# Ranking nanobody variants against a SnoaL-like domain-containing protein

Target, a SnoaL-like domain-containing protein: MRSAYRIVSDHYAASSRGDLAGMLADMDERTEWTEMAGFPLAGTYVGAAAIGAGVFQALQRDWEGFRVEIERLIDGGDSVIAVGRYAATHRRSGKSFEARVAHVWTVEDGRIRRFEQFCDTLLVDRATR

Starting nanobody (VHH): QVQLQESGGGLVQPGGSLRLSCAASGFTFSTPVSWWVRQAPGEGREWVSSIFWDTGTTYYADSVKGRFTIARDNVKNTLYLLMDSLKSDDTAVYYCARFHVDRSEGGRYTASWGQGTQVTVSS

Modelled complex:
Amino acid sequence: MRSAYRIVSDHYAASSRGDLAGMLADMDERTEWTEMAGFPLAGTYVGAAAIGAGVFQALQRDWEGFRVEIERLIDGGDSVIAVGRYAATHRRSGKSFEARVAHVWTVEDGRIRRFEQFCDTLLVDRATR
Amino acid sequence: QVQLQESGGGLVQPGGSLRLSCAASGFTFSTPVSWWVRQAPGEGREWVSSIFWDTGTTYYADSVKGRFTIARDNVKNTLYLLMDSLKSDDTAVYYCARFHVDRSEGGRYTASWGQGTQVTVSS
Repeated sequence: MRSAYRIVSDHYAASSRGDLAGMLADMDERTEWTEMAGFPLAGTYVGAAAIGAGVFQALQRDWEGFRVEIERLIDGGDSVIAVGRYAATHRRSGKSFEARVAHVWTVEDGRIRRFEQFCDTLLVDRATR
Repeated sequence: QVQLQESGGGLVQPGGSLRLSCAASGFTFSTPVSWWVRQAPGEGREWVSSIFWDTGTTYYADSVKGRFTIARDNVKNTLYLLMDSLKSDDTAVYYCARFHVDRSEGGRYTASWGQGTQVTVSS
């Protein structure tokens, strides 16, 4: 059974190559994915399918080159904290942003149970206008 | 409150075609996205395709690109999956889904699922 650190590392590796199936591989119907209030996709998405469609594909629809560049992974056992940066260009406005981000992951029984996003939503919001 | 019903599955030979339908009743489509997944025997659910209702933007899994087409009919409140060039690996139960939004929970998004329709590709 892979550690929470390895599971989260594999998720970001899949994300960096645009691999949707890999990004969802360790999620299931119980996974809760929370996009921070103030972010365009704010809310909690429950289940791998809802997360894939409502978050990852919605980001792909609205943003060119949406990516997270991970600067540090903090190993907290069953929890992992990622610190990094988002970068993207909004397809409608043509504006780009970079914003600091933290992600808090919780893993149980080799499955992602929770994800929580924390970021500078002001910079993101300005880029959508 | 949304009830989803898939239909159009069946037994086909390799290279064949099928058209799946997903009819919705109850609350109308206000959700931004709907999708199809499939589940082969002994496997987890695999995402197949998504469509955004407002823009018509579509996405496909690599395994089905160029062979499957997702479509919507806003008037009939119906989602479709047109499957061409079917292979044995496409054998699965196919489910449609859309968001249910619980606004009392501050924007909690869950999937509403249909009962599934069986697609079997064999010679």

The site on the target has two parts. One is helical, running from the small residues A49, A50, G52, A53 and G54 through Q57, A58, Q60 and R61, with L20 and L24 nearby. The other consists of the strand residues E32 and G43 to V46, next to A42 in a loop.

In the starting nanobody, CDR1 residues V33 and W35 cover the alanine-rich end of the helical stretch, while CDR2 gathers around target Q57 and R61. CDR3 pairs its backbone with the target strand at T44 and V46 and sets its F99 between strand and helix. The framework also takes part, with W47 against target L20 and Q57 and W113 against target A49.

Every structure and every effect on binding described here comes from computation rather than measurement. Numbering is sequential along each chain and follows no antibody scheme. Each mutant carries one change to the nanobody and is compared with the parent, meaning the best design up to that point.

## CDR1 and CDR2 on the helical face

The first mutant, T57V in CDR2, ranks worse than the parent. Threonine and valine both rest against target R61, so the contacts do not explain the drop. The two side chains have nearly the same shape, with a methyl in valine where threonine has a hydroxyl. T57 stays.

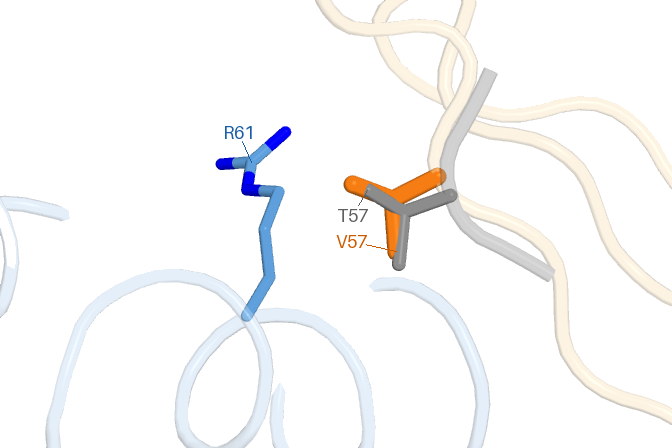
T57V beside target R61, with the old side chain in gray, the new one in orange and target residues in blue. The close-ups each come from a single predicted structure, whose polar contacts are dashed; the text follows the consensus of the predictions, so the two can differ.

F52W, also in CDR2, is predicted to bind far more weakly. The parent's phenyl ring lies across target Q57, A58 and R61, where it can cover the alanine methyl and the nonpolar stems of the two longer side chains. With tryptophan, the nanobody cannot be placed reliably on the target. A likely reading is that the larger indole does not fit this space, even though it is also aromatic.

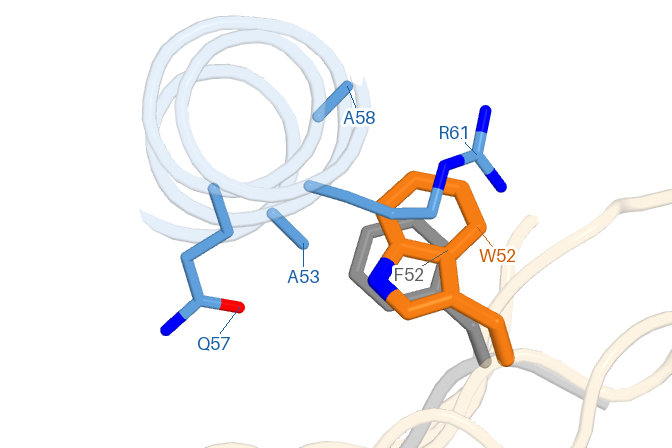
F52W with target A53, Q57, A58 and R61.

With D54W, two residues along the loop, predicted affinity is much lower. Nanobody D54 forms a salt bridge with target R61, and the mutant has no dependable binding geometry to compare with it. Tryptophan can stack against arginine in other settings, but here losing the negative charge, adding bulk, or both seem to outweigh any such benefit. The parent keeps its aspartate.

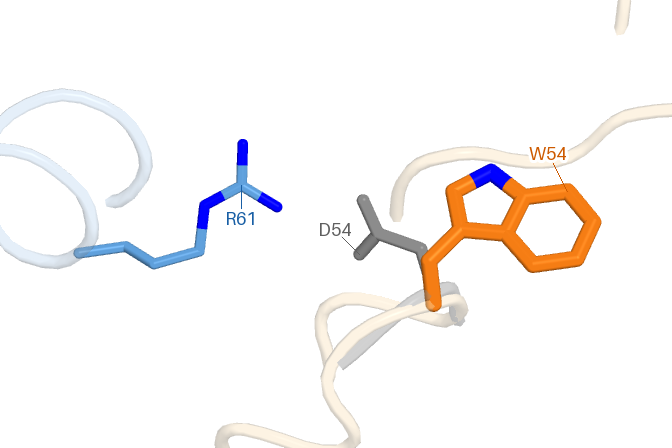
D54W laid onto the parent's pose, next to target R61.

In CDR1, W35N ranks far worse. The tryptophan spreads over target A49, A50 and A53, whose short side chains leave a low, nonpolar surface well suited to a broad ring. Asparagine is much smaller and more polar, so it probably cannot cover that patch. The modelled complex is too uncertain to show what it does instead, and the change is dropped.

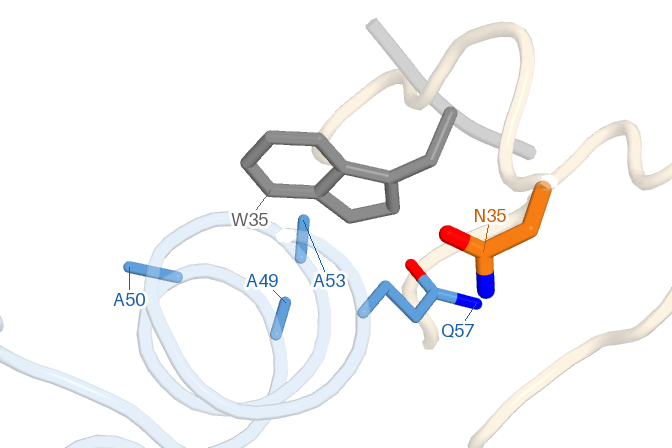
W35N with target A49, A50, A53 and Q57.

The CDR2 change S50K lowers predicted affinity sharply. In the parent, this serine hydrogen-bonds to target Q57, which nanobody W47, F52 and Y59 also touch. The lysine mutant yields no trustworthy arrangement of the two proteins. Presumably a short hydroxyl side chain suits such crowded surroundings, whereas lysine needs both room and a way to satisfy its charge. The starting design remains the parent.

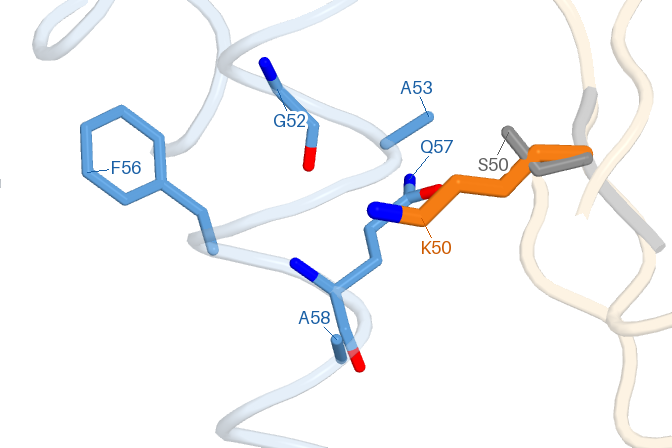
S50K laid onto the parent's pose, with target G52, A53, F56, Q57 and A58.

## The CDR3 backbone and the CDR1 tryptophan

G107N, in CDR3, is predicted to bind more tightly and becomes the new parent. Glycine and asparagine make the same main-chain hydrogen bond to the backbone of target T44, so no new contact accounts for the gain. One possibility is conformational: asparagine tolerates many of the backbone shapes glycine adopts but is less flexible, which could help hold the loop in position.

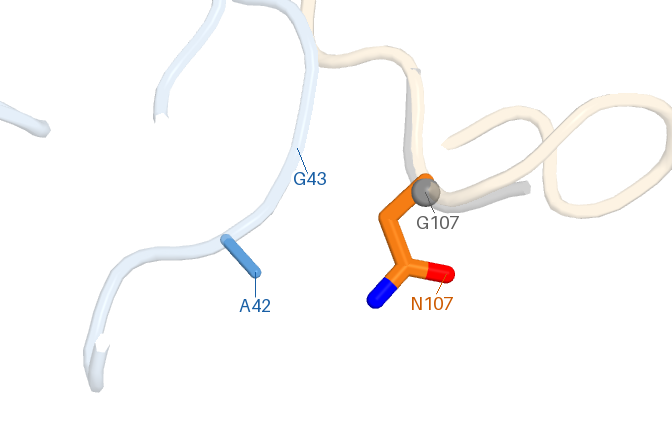
G107N near target A42 and G43.

Repeated on the parent that now carries N107, W35N again ranks far worse. As before, the ring covering target A49, A50 and A53 is removed, and the nanobody's placement becomes uncertain. The same result in both backgrounds suggests that whatever N107 contributes at the strand cannot make up for losing this coverage of the helix. W35 is retained.

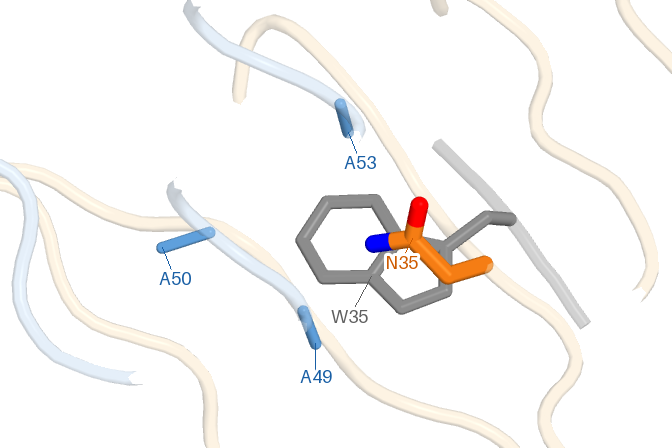
W35N with target A49, A50 and A53.

## CDR3 side chains along the strand

T110R leaves predicted affinity about the same and is not carried forward. The arginine touches target V46, just as the threonine does, while nearby nanobody R108 shifts its packing from target V46 to T44. Position 110 appears to have room for a long, charged side chain, perhaps because the stem supplies the contact and the charged tip can remain in water.

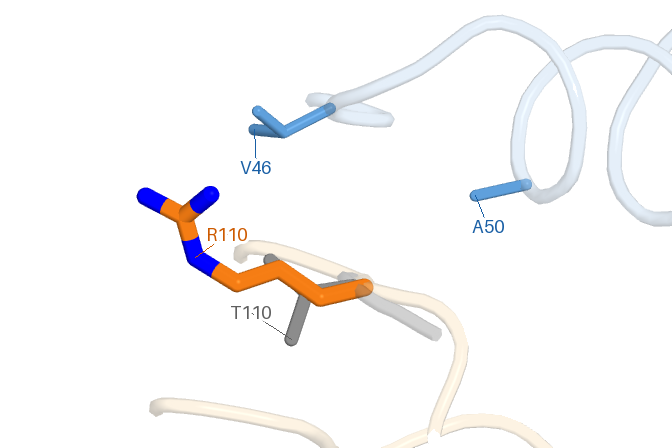
T110R with target V46 and A50.

The R108Y mutant is predicted to bind much more weakly. In the parent, R108 forms a salt bridge with target E32 and leans on V46. Tyrosine still reaches E32, now through a hydrogen bond, and lies against both T44 and V46. Those contacts look reasonable, so the size of the loss suggests that a neutral hydrogen bond is a poor substitute for the charge pair.

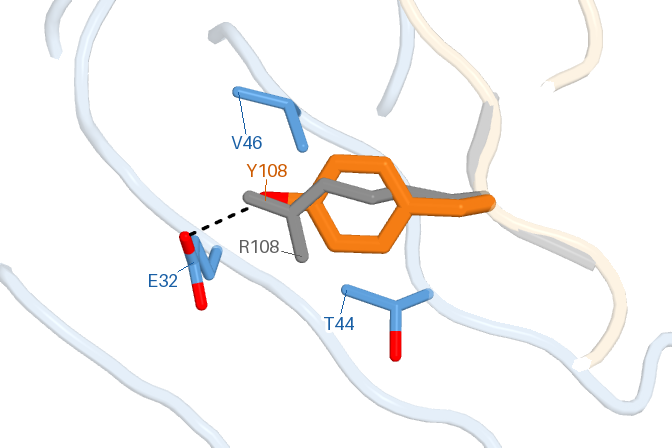
R108Y with target E32, T44 and V46.

At the same position, R108H ranks lower than the parent. Histidine touches target T44 but keeps neither the E32 salt bridge nor the V46 contact. It is shorter than arginine and mostly uncharged at neutral pH. Together with the tyrosine result, this points to a need for a positive charge with enough reach to meet E32, and R108 stays.

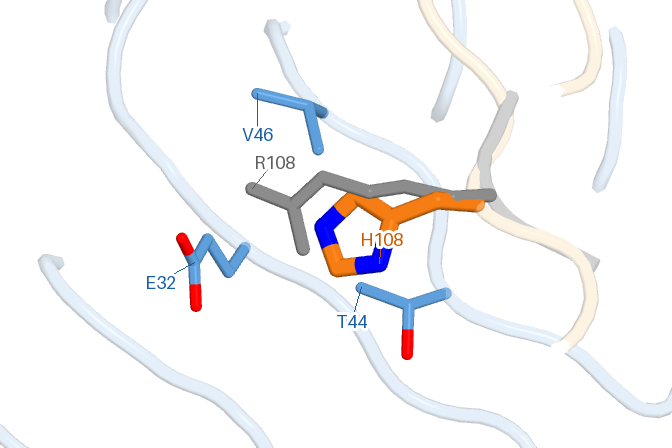
R108H with target E32, T44 and V46.

For T110P, predicted affinity is far lower. Threonine's contact with target V46 disappears, and proline finds no lasting partner of its own. The effect spreads along the nanobody loop: R108 loses its contact with V46, and Y109 loses its backbone hydrogen bond to that residue. Since arginine is tolerated at 110, the likely problem is proline's constrained backbone, which may bend CDR3 out of the shape needed to pair with the strand.

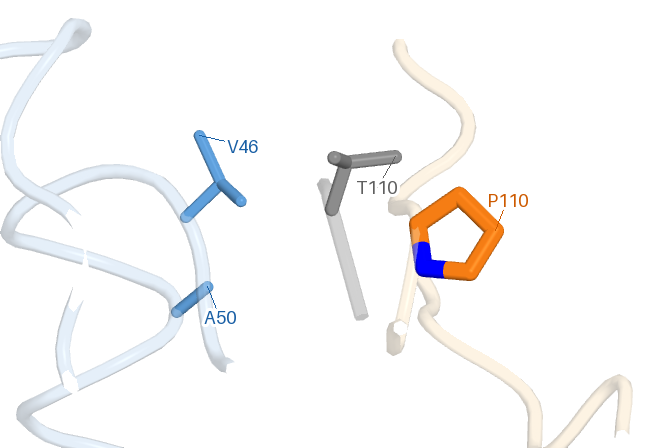
T110P with target V46 and A50.

## Nonpolar contacts along the helix

Back in CDR2, F52I ranks far below the parent. The phenylalanine's contacts with target Q57, A58 and R61 give way to a complex too uncertain to interpret. Isoleucine is hydrophobic too, but it branches close to the backbone and has no flat face, which suggests that nonpolar character alone is not enough here.

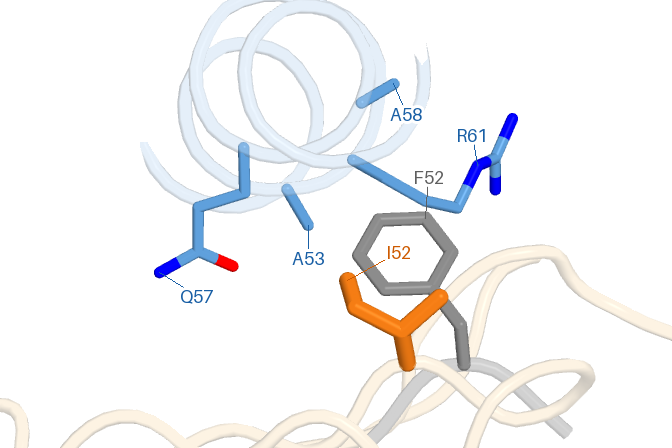
F52I with target A53, Q57, A58 and R61.

A111M, in CDR3, has higher predicted affinity and joins G107N in the parent. Alanine only grazes target A50, whereas methionine settles against both A49 and A50. Nanobody W35 also gains contact with target G52 and Q57, including a hydrogen bond to Q57, while R108 gives up its contact with target V46.

A flexible, nonpolar side chain plausibly fills space that the target's alanines are too short to fill themselves. The benefit could come from that direct packing, from the altered fit of W35, or from both.

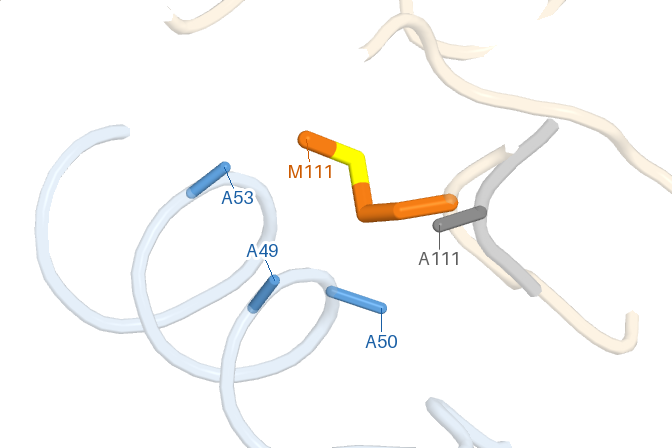
A111M with target A49, A50 and A53.

On this new parent, F52S is predicted to bind far more weakly. Serine removes the ring that lies over target Q57, A58 and R61, and no convincing bound arrangement emerges. Such a small side chain is unlikely to clash, so the simpler explanation is that it leaves a gap where the parent has close packing.

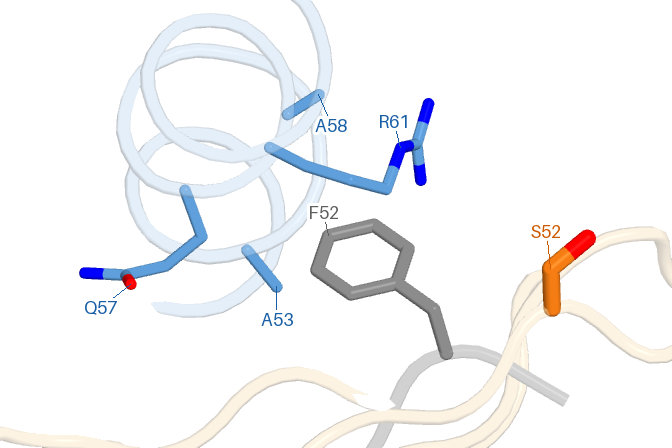
F52S with target A53, Q57, A58 and R61.

With F52L, the design also ranks much lower. Leucine is often a mild replacement for phenylalanine, yet this mutant cannot be positioned with any certainty, so it is unclear whether any contact with target Q57, A58 or R61 survives. Tryptophan, isoleucine, serine and leucine all fare badly, which implies that the position depends on both the size and the flatness of a phenyl ring. F52 remains.

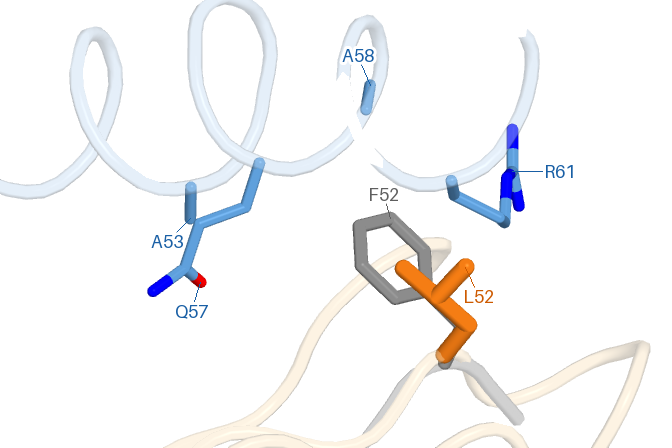
F52L laid onto the parent's pose, with target A53, Q57, A58 and R61.

F99L, at the start of CDR3, is predicted to bind more tightly, and the parent takes it on alongside N107 and M111. Before the change, F99 touches target Y45, A50, A53 and G54, whereas leucine touches only A50. Meanwhile nanobody R108 moves its packing from target T44 back to V46.

The reduced contact at 99 does not explain the improvement. A smaller side chain might let CDR3 sit with less strain, but that is an inference. The contrast with F52L shows how differently the same substitution can behave at two places in one interface.

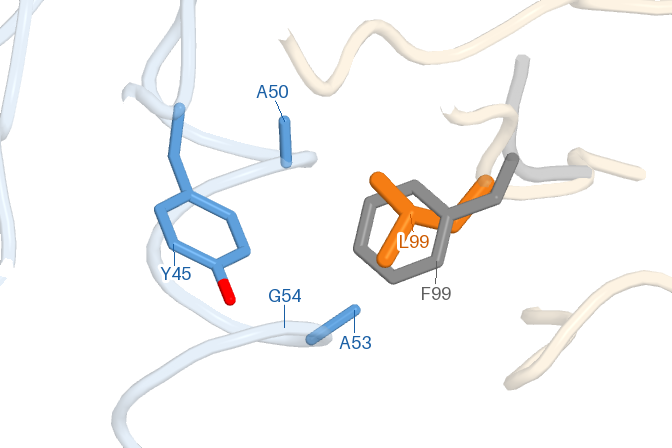
F99L with target Y45, A50, A53 and G54.

## CDR2 around target R61

Y59F ranks about level with the parent, which keeps its tyrosine. Nanobody Y59 rests on target Q60 and hydrogen-bonds to the backbone of R61. Phenylalanine lacks the hydroxyl and loses that bond, but its ring lies against Q57, Q60 and R61. Either the added packing compensates, or the hydrogen bond offers little advantage over bonding to water.

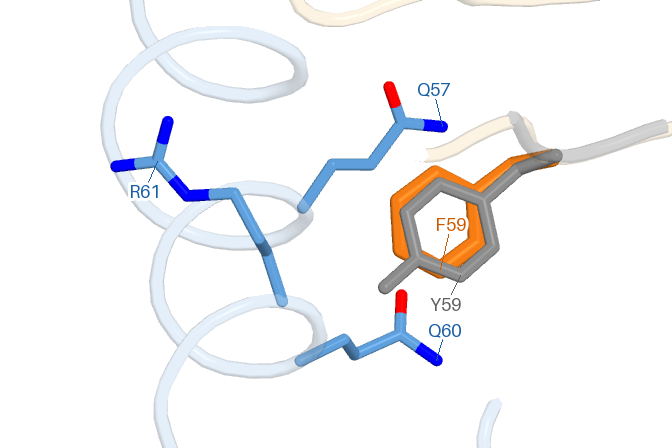
Y59F with target Q57, Q60 and R61.

Predicted affinity is essentially unchanged by T57I, so threonine stays. Isoleucine sits against target R61, as threonine and valine do. Its tolerance argues against a strict need for the hydroxyl, although the valine mutant ranks worse. Those two changes are made on different parents, so the difference could reflect either the side chain or the background.

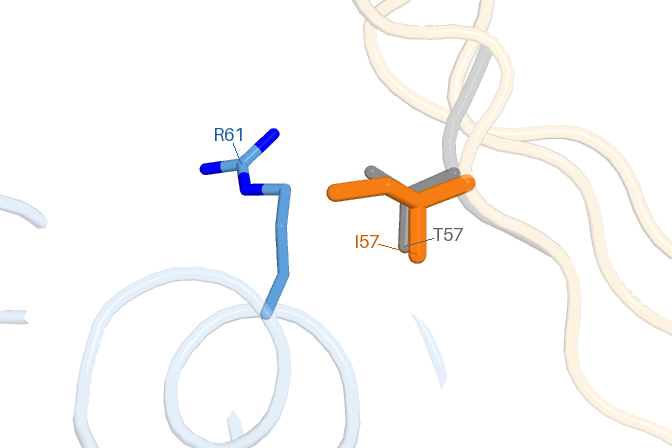
T57I beside target R61.

## The whole interface

The best design overall carries F99L, G107N and A111M. It ranks far better than the starting nanobody, and its interface is predicted with confidence.

Final sequence: QVQLQESGGGLVQPGGSLRLSCAASGFTFSTPVSWWVRQAPGEGREWVSSIFWDTGTTYYADSVKGRFTIARDNVKNTLYLLMDSLKSDDTAVYYCARLHVDRSEGNRYTMSWGQGTQVTVSS

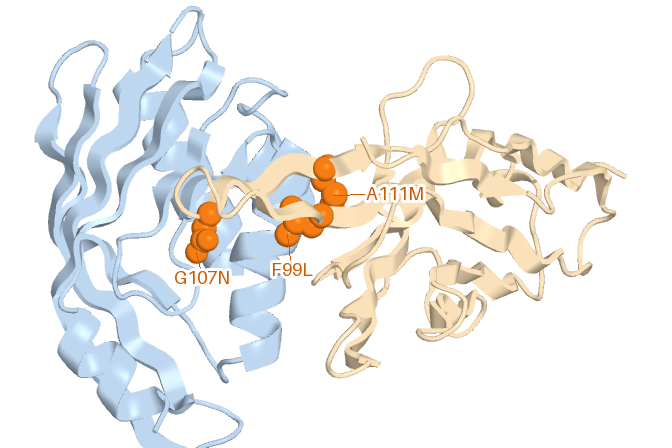
The final complex, with the target in pale blue, the nanobody in pale orange and the side chains changed by F99L, G107N and A111M as orange spheres.

On the target's alanine-rich patch, the predictions favor nonpolar coverage from the binder: a broad tryptophan at 35, a methionine at 111 long enough to reach target A49 and A50, and leucine over phenylalanine at 99. Toward target Q57 and R61, they favor a small hydrogen-bonding serine at 50, phenylalanine at 52 and a negatively charged aspartate at 54. Along the strand, they favor a CDR3 whose backbone pairs with target T44 and V46 through positions 107 and 109, with asparagine over glycine at 107 and an arginine at 108 to meet target E32.

There is some latitude elsewhere in the binder, where isoleucine at 57, phenylalanine at 59 and arginine at 110 are each about neutral, though valine at 57 is disfavored. The changes the predictions argue against most strongly are replacing F52, trading W35 for a small polar residue, putting lysine at 50 or tryptophan at 54, giving up the charge pair at 108, and introducing proline at 110 beside the paired backbone.